# Mutating a nanobody against a Bacteroidota protein

The target, a carboxypeptidase regulatory-like domain-containing protein from Bacteroidota: MRLLLALTSLFLIFSCTGFSQSKTFTFKGQVHSYGENLKGAKIEVLEAGNLIYETTTSGSGKFSFDLQSEREYTVEISKEELQTKIIWIKTKHTEELEFKVPVFDFDVYLKKEKNTPYDELLEIPVTLIKYNPEKKAFYMDKTYEDAIANKEQRIKDNTLQIRR

The starting nanobody: QVQLQESGGGLVQAGGSLRLSCTASGRTFSNYDMGWFRQAPGKDREFVAAIDGDGSITDNAGSVKGRFTISRDNAKNTVYLQMNSLKPEDTAVYYCAAGFPVDLSESEWYQYWGQGTQVTVSS

Modelled complex:
């Protein structure tokens, strides 16, 4: 009895696996508050307002997540009674890369919310992370951070003047 | 999260007028600078107009200056684009955007975007 006909059909199925995976990049770091590593901070990763991943920081305050190339994300970092920080991440211009981009490692410092009615109204990304093709790495955009810090302070000053 | 919804688009004859609206949901509409951008088929998205958070600073693209006026009503969480003396070349999908732009005319600095509303100007 010749049992040779069943092996040829499996060969074609084998050649179609593992197709079309998007490139991903690792982002990790630590959350701190008042000189201490912050356990149990919530890390929420959103794309176009949709939650796509969430985790909490470890006992050492550590977090890690992977992001796909050619997208934009918002990362919300929060803890009860602390001011939420929002980070904007762009993975644009990374699809064609043929080398390993270093893991981006960053620290987040959360402060207590001030007991004022305007603090809850701020949903402003305070940091923009982008890819730099000259350095072949992700980086924090200093121009954006400076612009946001100035606008955030102006908003707080205007709110306090209303109370006066 | 800020969510933006445009309205007021449609078909209009050349020389006519339309008013676009963009309503924001979320917490702090008055904190954001707001912009209007448009994209015609087969073309890049281009800047139309922008207004800062309290409405004191506005900017318009040269191609629409004198014809289009941006304004905002922070009590209604709404930004408007009054479009007068419309031309066939104004035909596009119009997008509302929100953010803290380093340059008001550069779309890369706007973080939040609406779905867009179609404006069609017939000759």
């Amino acid at each position: 009895m010749r049992l040779l006909l069943a092996l040829t059909s499996l060969f074609l199925i084998f050649s179609c696996t593992g197709f079309s995976q998007s490139k991903t990049f690792t982002f990790k770091g630590q959350v701190h508050s008042y000189g201490e590593n912050l356990k149990g901070a919530k890390i929420e990763v959103l794309e176009a307002g949709n939650l796509i991943y969430e985790t909490t920081t470890s006992g050492s305050g550590k977090f890690s997540f992977d992001l796909q190339s050619e997208r934009e994300y918002t990362v919300e970092i929060s803890k009860e009674e602390l001011q939420t920080k929002i980070i904007w991440i762009k993975t644009k211009h990374t699809e064609e890369l043929e080398f390993k981009v270093p893991v981006f490692d960053f620290d987040v410092y959360l402060k207590k919310e001030k007991n004022t009615p305007y603090d809850e109204l701020l949903e402003i990304p305070v940091t923009l992370i982008k890819y730099n093709p000259e350095k072949k790495a992700f980086y924090m955009d200093k121009t954006y951070e400076d612009a946001i810090a100035n606008k955030e302070q102006r908003i707080k000053d205007n709110t306090l003047q209303i109370r006066r | 999260q800020v969510q933006l919804q445009e309205s007021g688009g449609g078909l209009v004859q050349a020389g006519g007028s339309l008013r676009l609206s963009c309503t924001a949901s979320g917490r702090t509409f008055s904190n954001y600078d707001m912009g209007w951008f448009r994209q015609a088929p087969g073309k890049d998205r281009e800047f139309v107009a922008a207004i800062d958070g309290d409405g004191s600073i506005t900017d318009n693209a040269g191609s629409v200056k004198g014809r289009f006026t941006i304004s905002r009503d922070n009590a209604k969480n709404t930004v408007y684009l009054q479009m007068n003396s419309l031309k066939p070349e104004d035909t596009a999908v119009y997008y509302c955007a929100a953010g803290f732009p380093v340059d008001l005319s550069e779309s890369e600095w706007y973080q939040y975007w609406g779905q867009g509303t179609q404006v069609t100007v017939s000759s």

The site spans the target's strands (Trp88, Leu128), a loop (Glu123, Ile124, Pro125) and a helical face (Tyr144, Ile148, Lys151, Ile155). The nanobody covers much of it with CDR3, while Asp33 in CDR1 forms a salt bridge with target Lys151. Numbering is sequential along each chain and follows no antibody scheme.

None of these nanobodies has been made or assayed, so structures and outcomes alike are predictions. Each mutant is compared with the template, the best design so far.

## Y32V/F100L

Q: What does replacing two aromatic rings do?

A: With Y32V/F100L, predicted affinity increases, and this becomes the template. In CDR1, Val32 trades tyrosine's hydrogen bond to the target's Glu123 backbone for packing against Ile124. In CDR3, Leu100 keeps target Ile124, Ile148 and Lys151, exchanging Ile155 for Leu121. Aliphatic side chains may fit this greasy patch well, though neither mutation is isolated.

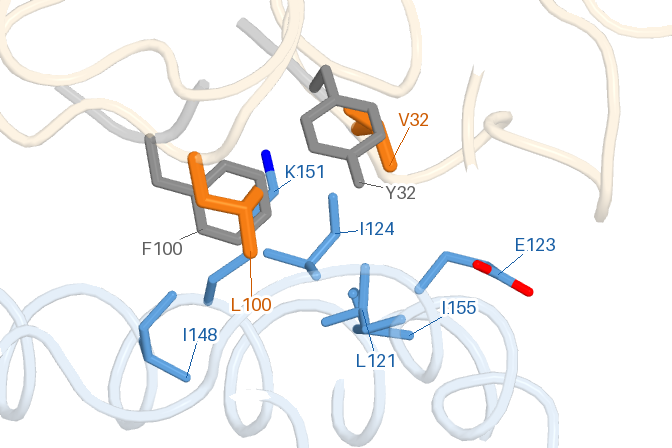
Y32V and F100L, old side chains gray and new ones orange, with target residues including Ile124 and Ile148 in blue. Dashes in these pictures mark polar contacts in a single prediction; the text counts only contacts that most of the models share.

## N31F/G53D/W109M

Q: What about changing all three CDRs?

A: N31F/G53D/W109M is a poorer predicted binder. Asp53 gains salt bridges to target Lys151 and Arg154, and Met109 retains tryptophan's partners, but binder positions 30 and 31 lose hydrogen bonds to target Glu120. Losing those bonds, or the broad tryptophan ring, may outweigh the gains.

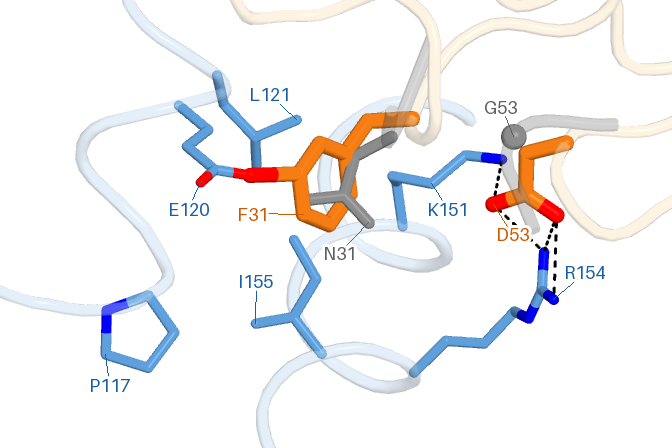
N31F and G53D with target Glu120, Lys151 and Arg154.

## V32I/D33N/G53S

Q: Does the charge at binder position 33 matter?

A: V32I/D33N/G53S leaves predicted affinity about level. Ile32 still touches target Ile124. Asn33 gives up the salt bridge to target Lys151, while Ser53 in CDR2 hydrogen-bonds to that lysine, possibly compensating.

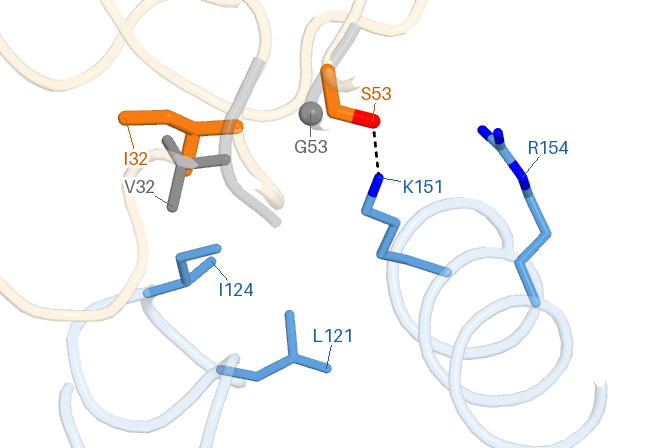
V32I and G53S with target Ile124 and Lys151.

## G99F

Q: What if a CDR3 glycine becomes phenylalanine?

A: G99F is a far poorer predicted binder. Gly99 only grazes target Ile124, and the mutant cannot be placed reliably on the target. The ring may lack room or distort the loop, but both explanations are guesses.

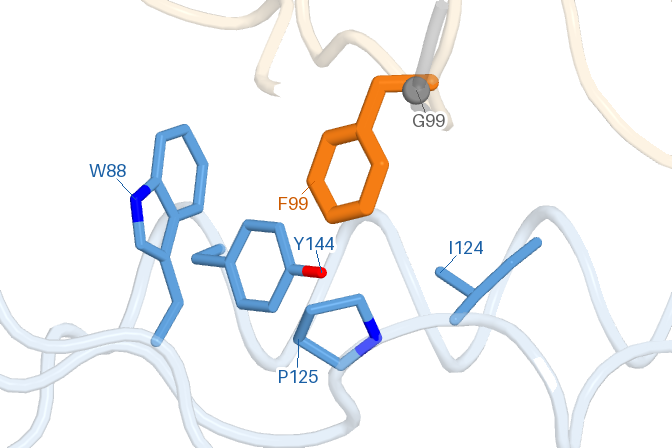
G99F with target Trp88, Ile124 and Tyr144.

## Q111A

Q: How does trimming a CDR3 glutamine play out?

A: Q111A makes the modelled interaction much stronger and joins the template. Both side chains rest against target Trp88 and Pro125, so the partners alone don't explain it. A methyl group may nestle against these rings more easily than a long, polar side chain.

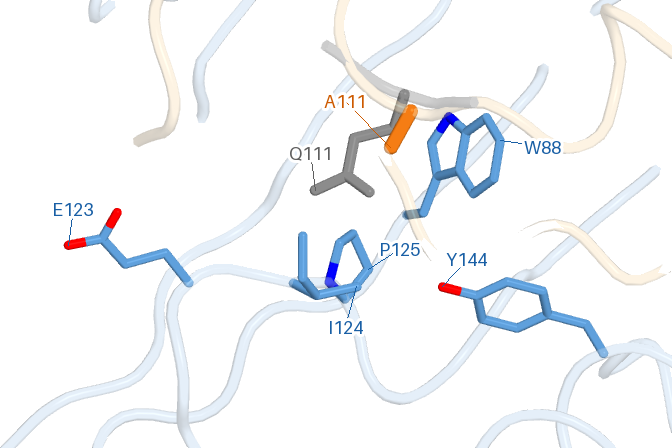
Q111A with target Trp88 and Pro125.

## L100Q/E106R

Q: What do an amide and a charge reversal do in CDR3?

A: L100Q/E106R is a comparable predicted binder, and the template stays. Gln100 meets target Ile124, Ile148 and Lys151 as leucine does, perhaps through its methylene groups. Binder position 106 has no stable contact either way.

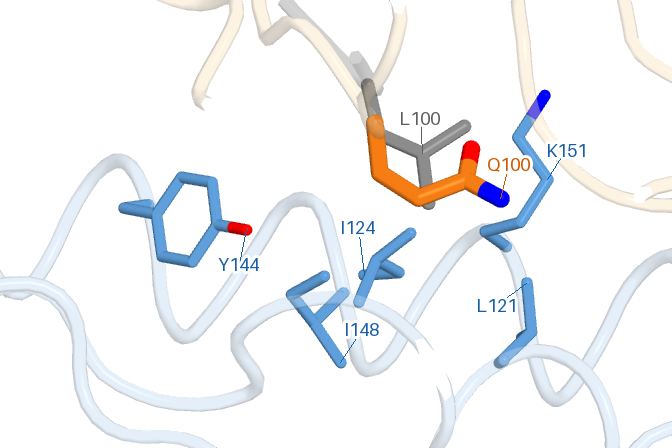
L100Q with target Ile124, Ile148 and Lys151.

## N31I/L100F/A111M

Q: What comes of adding hydrophobic bulk?

A: With N31I/L100F/A111M, predicted affinity decreases sharply. Ile31 gains target Leu121 and Ile124, while Phe100 and Met111 keep their predecessors' partners. However, binder Val32 and Tyr112 lose their packing against the target loop, suggesting that bulk somewhere displaces its neighbours.

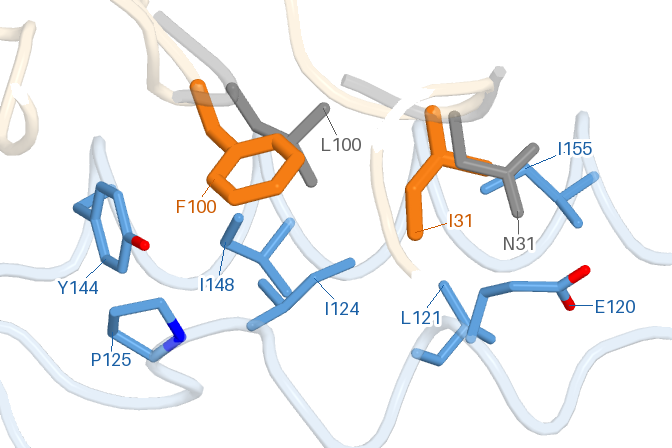
N31I and L100F with target Leu121, Ile124 and Ile155.

## G26Q/T28K/Y112V

Q: What about longer side chains in CDR1 and a shorter one in CDR3?

A: G26Q/T28K/Y112V leaves the modelled interaction essentially unchanged. Val112 loses tyrosine's hold on target Glu123, Ile124 and Pro125. Meanwhile Gln26 and Lys28 reach target Glu123 and Glu120, respectively, and binder Gln1 gains strand contacts, which may offset the loss.

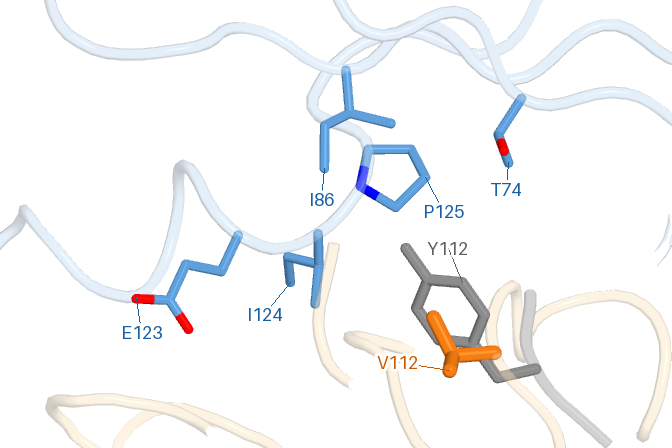
Y112V with target Glu123, Ile124 and Pro125.

## E106R

Q: What does the CDR3 charge reversal do alone?

A: With E106R, predicted affinity holds steady, and the mutation is not kept. Neither glutamate nor arginine engages the target consistently, which probably explains the indifference to charge.

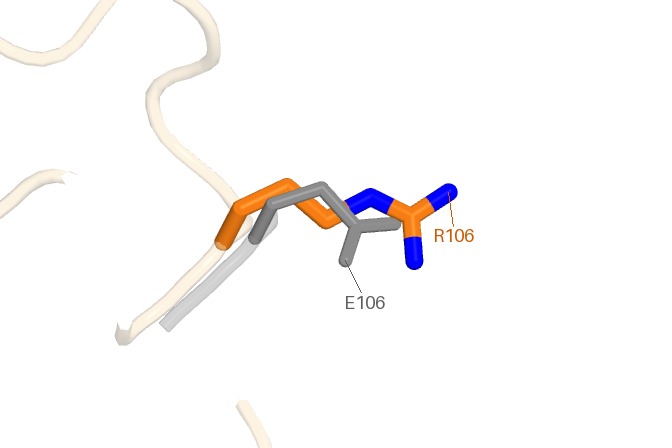
E106R, with no target residue near enough to draw.

## V102Y/A111L

Q: How do two larger CDR3 side chains fare?

A: V102Y/A111L makes the modelled interaction much weaker. Tyr102 touches target Thr143, as valine does. Leu111 adds target Thr74 to Trp88 and Pro125, but neighbouring binder Tyr112 stops packing against the target loop. Crowding at position 111 is a plausible cause.

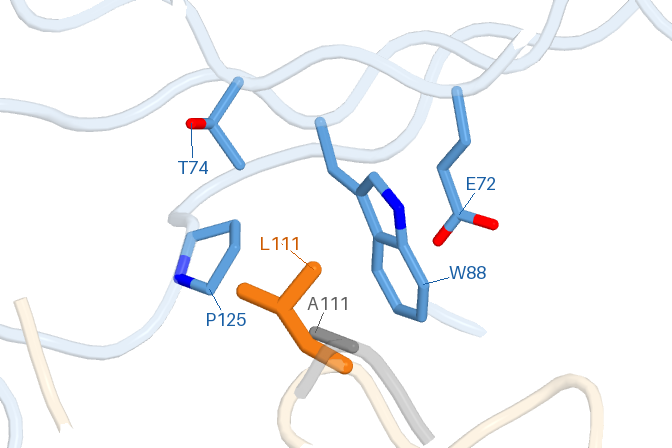
A111L with target Thr74, Trp88 and Pro125.

## A111M

Q: What does methionine alone do at binder position 111?

A: A111M is a far poorer predicted binder. It keeps target Trp88 and Pro125 and reaches Thr74, yet binder Tyr112 loses target Pro125 and binder Trp109 loses target Thr143. This isolates position 111, where extra length seems to disturb the surrounding fit.

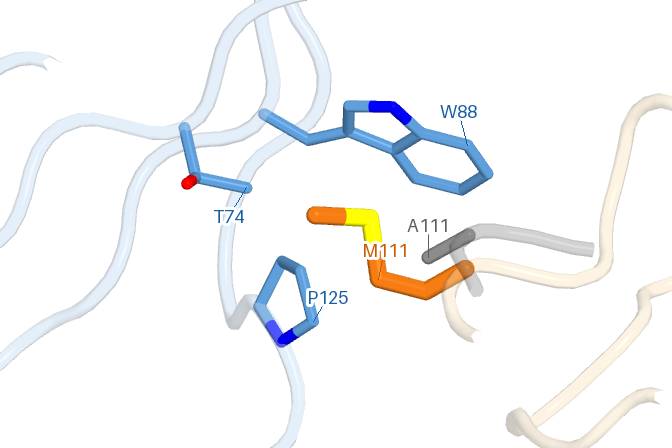
A111M with target Thr74, Trp88 and Pro125.

## G99D/L100Y

Q: What happens with polar groups at adjacent CDR3 positions?

A: Predicted affinity decreases with G99D/L100Y. Unlike glycine, Asp99 touches and hydrogen-bonds to target Tyr144, while Tyr100 adds target Leu121 to leucine's partners. These gains don't explain the decline, although partly burying a charge could be costly.

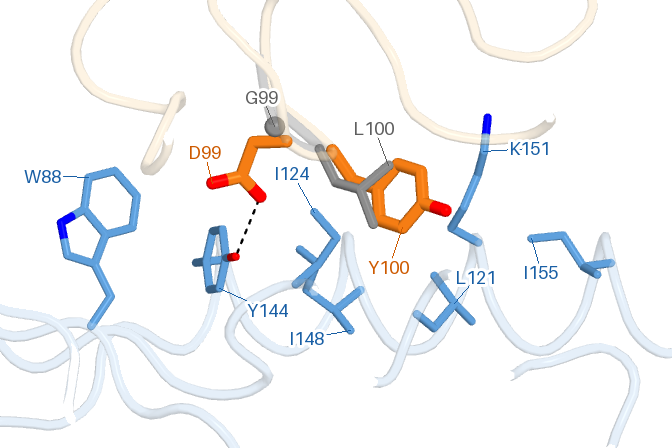
G99D and L100Y with target Leu121, Ile124 and Tyr144.

## R27K/Y110M

Q: What about two residues at the interface's edge?

A: With R27K/Y110M, the modelled interaction gets much weaker. In CDR1, Lys27 leans on target Glu123, which arginine only brushes. In CDR3, Met110 skims target Trp88 just as tyrosine does. The contacts offer no clear reason for so large a drop.

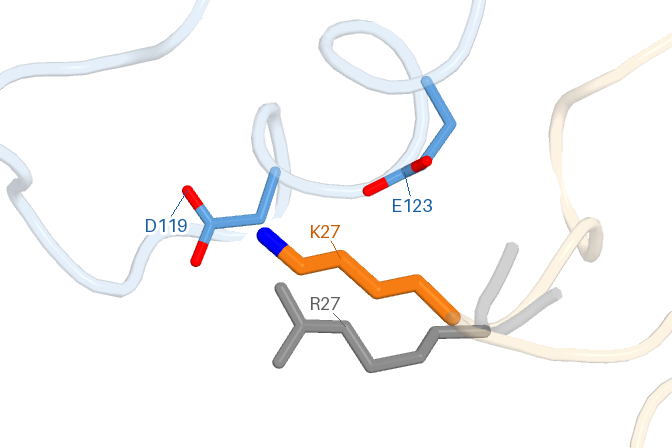
R27K with target Asp119 and Glu123.

## V32F/I57T/E106R

Q: How does a CDR1 ring combine with two mutations outside the interface?

A: V32F/I57T/E106R is a better predicted binder, and all three mutations enter the template. Phe32 keeps target Ile124 and adds Glu123. Nearby, binder Thr28 gains hydrogen bonding to target Glu123, and binder Arg27 a salt bridge to target Glu113. Binder positions 57 and 106 make no lasting contact before or after, so Phe32 is the likeliest contributor, though it is not tested alone.

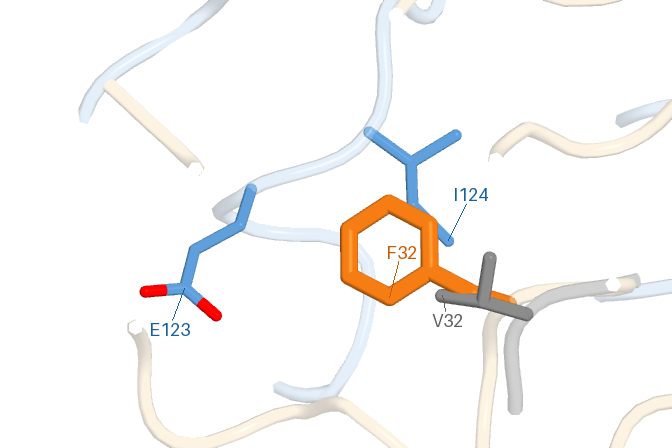
V32F with target Glu123 and Ile124.

## T28S/A111M

Q: How does methionine at 111 fare alongside a smaller CDR1 residue?

A: Predicted affinity decreases steeply with T28S/A111M. Ser28 keeps its backbone hydrogen bond to target Glu123 but loses threonine's side-chain bond. Met111 reaches target Tyr144, while binder Trp109 and Tyr112 lose target Leu128 and Pro125, respectively, echoing the disruption from A111M alone.

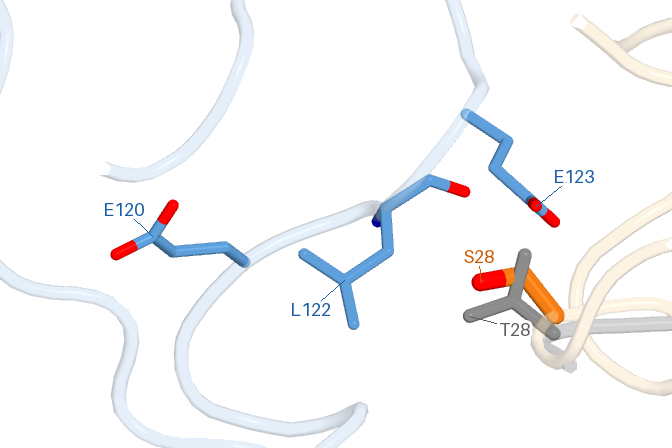
T28S with target Glu120 and Glu123.

## The best design: Y32F/I57T/F100L/E106R/Q111A

The final template is a far better predicted binder than the starting nanobody: QVQLQESGGGLVQAGGSLRLSCTASGRTFSNFDMGWFRQAPGKDREFVAAIDGDGSTTDNAGSVKGRFTISRDNAKNTVYLQMNSLKPEDTAVYYCAAGLPVDLSRSEWYAYWGQGTQVTVSS

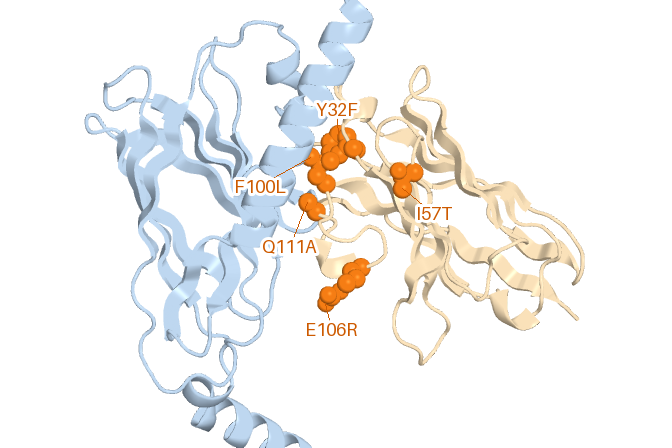
The final complex, target pale blue and binder pale orange, with side chains that differ from the start as orange spheres.

## What this target wants

The predictions most clearly favor a small side chain at binder position 111, against target Trp88 and Pro125. Alanine far outperforms glutamine, and every mutant carrying methionine or leucine there fares much worse.

Around target Ile124, they favor hydrophobic packing from binder Phe32 and Leu100, although glutamine appears tolerated at 100. Binder Trp109 spreads its ring over target Leu128 and Tyr144. Polar contacts complete the modelled interface: binder Thr28 and Tyr112 hydrogen-bond to target Glu123, while binder Arg27 and Asp33 pair with target Glu113 and Lys151, respectively. Asp33 and Tyr112 seem replaceable when other contacts compensate, and charge at binder position 106 matters little.

The predictions argue against bulk at 111 and against replacing binder Gly99. They also favor keeping binder Arg27 and Tyr110, whose effects are not separated. Reaching more target residues is a poor guide here, because a larger side chain often gains a contact while its neighbours lose theirs.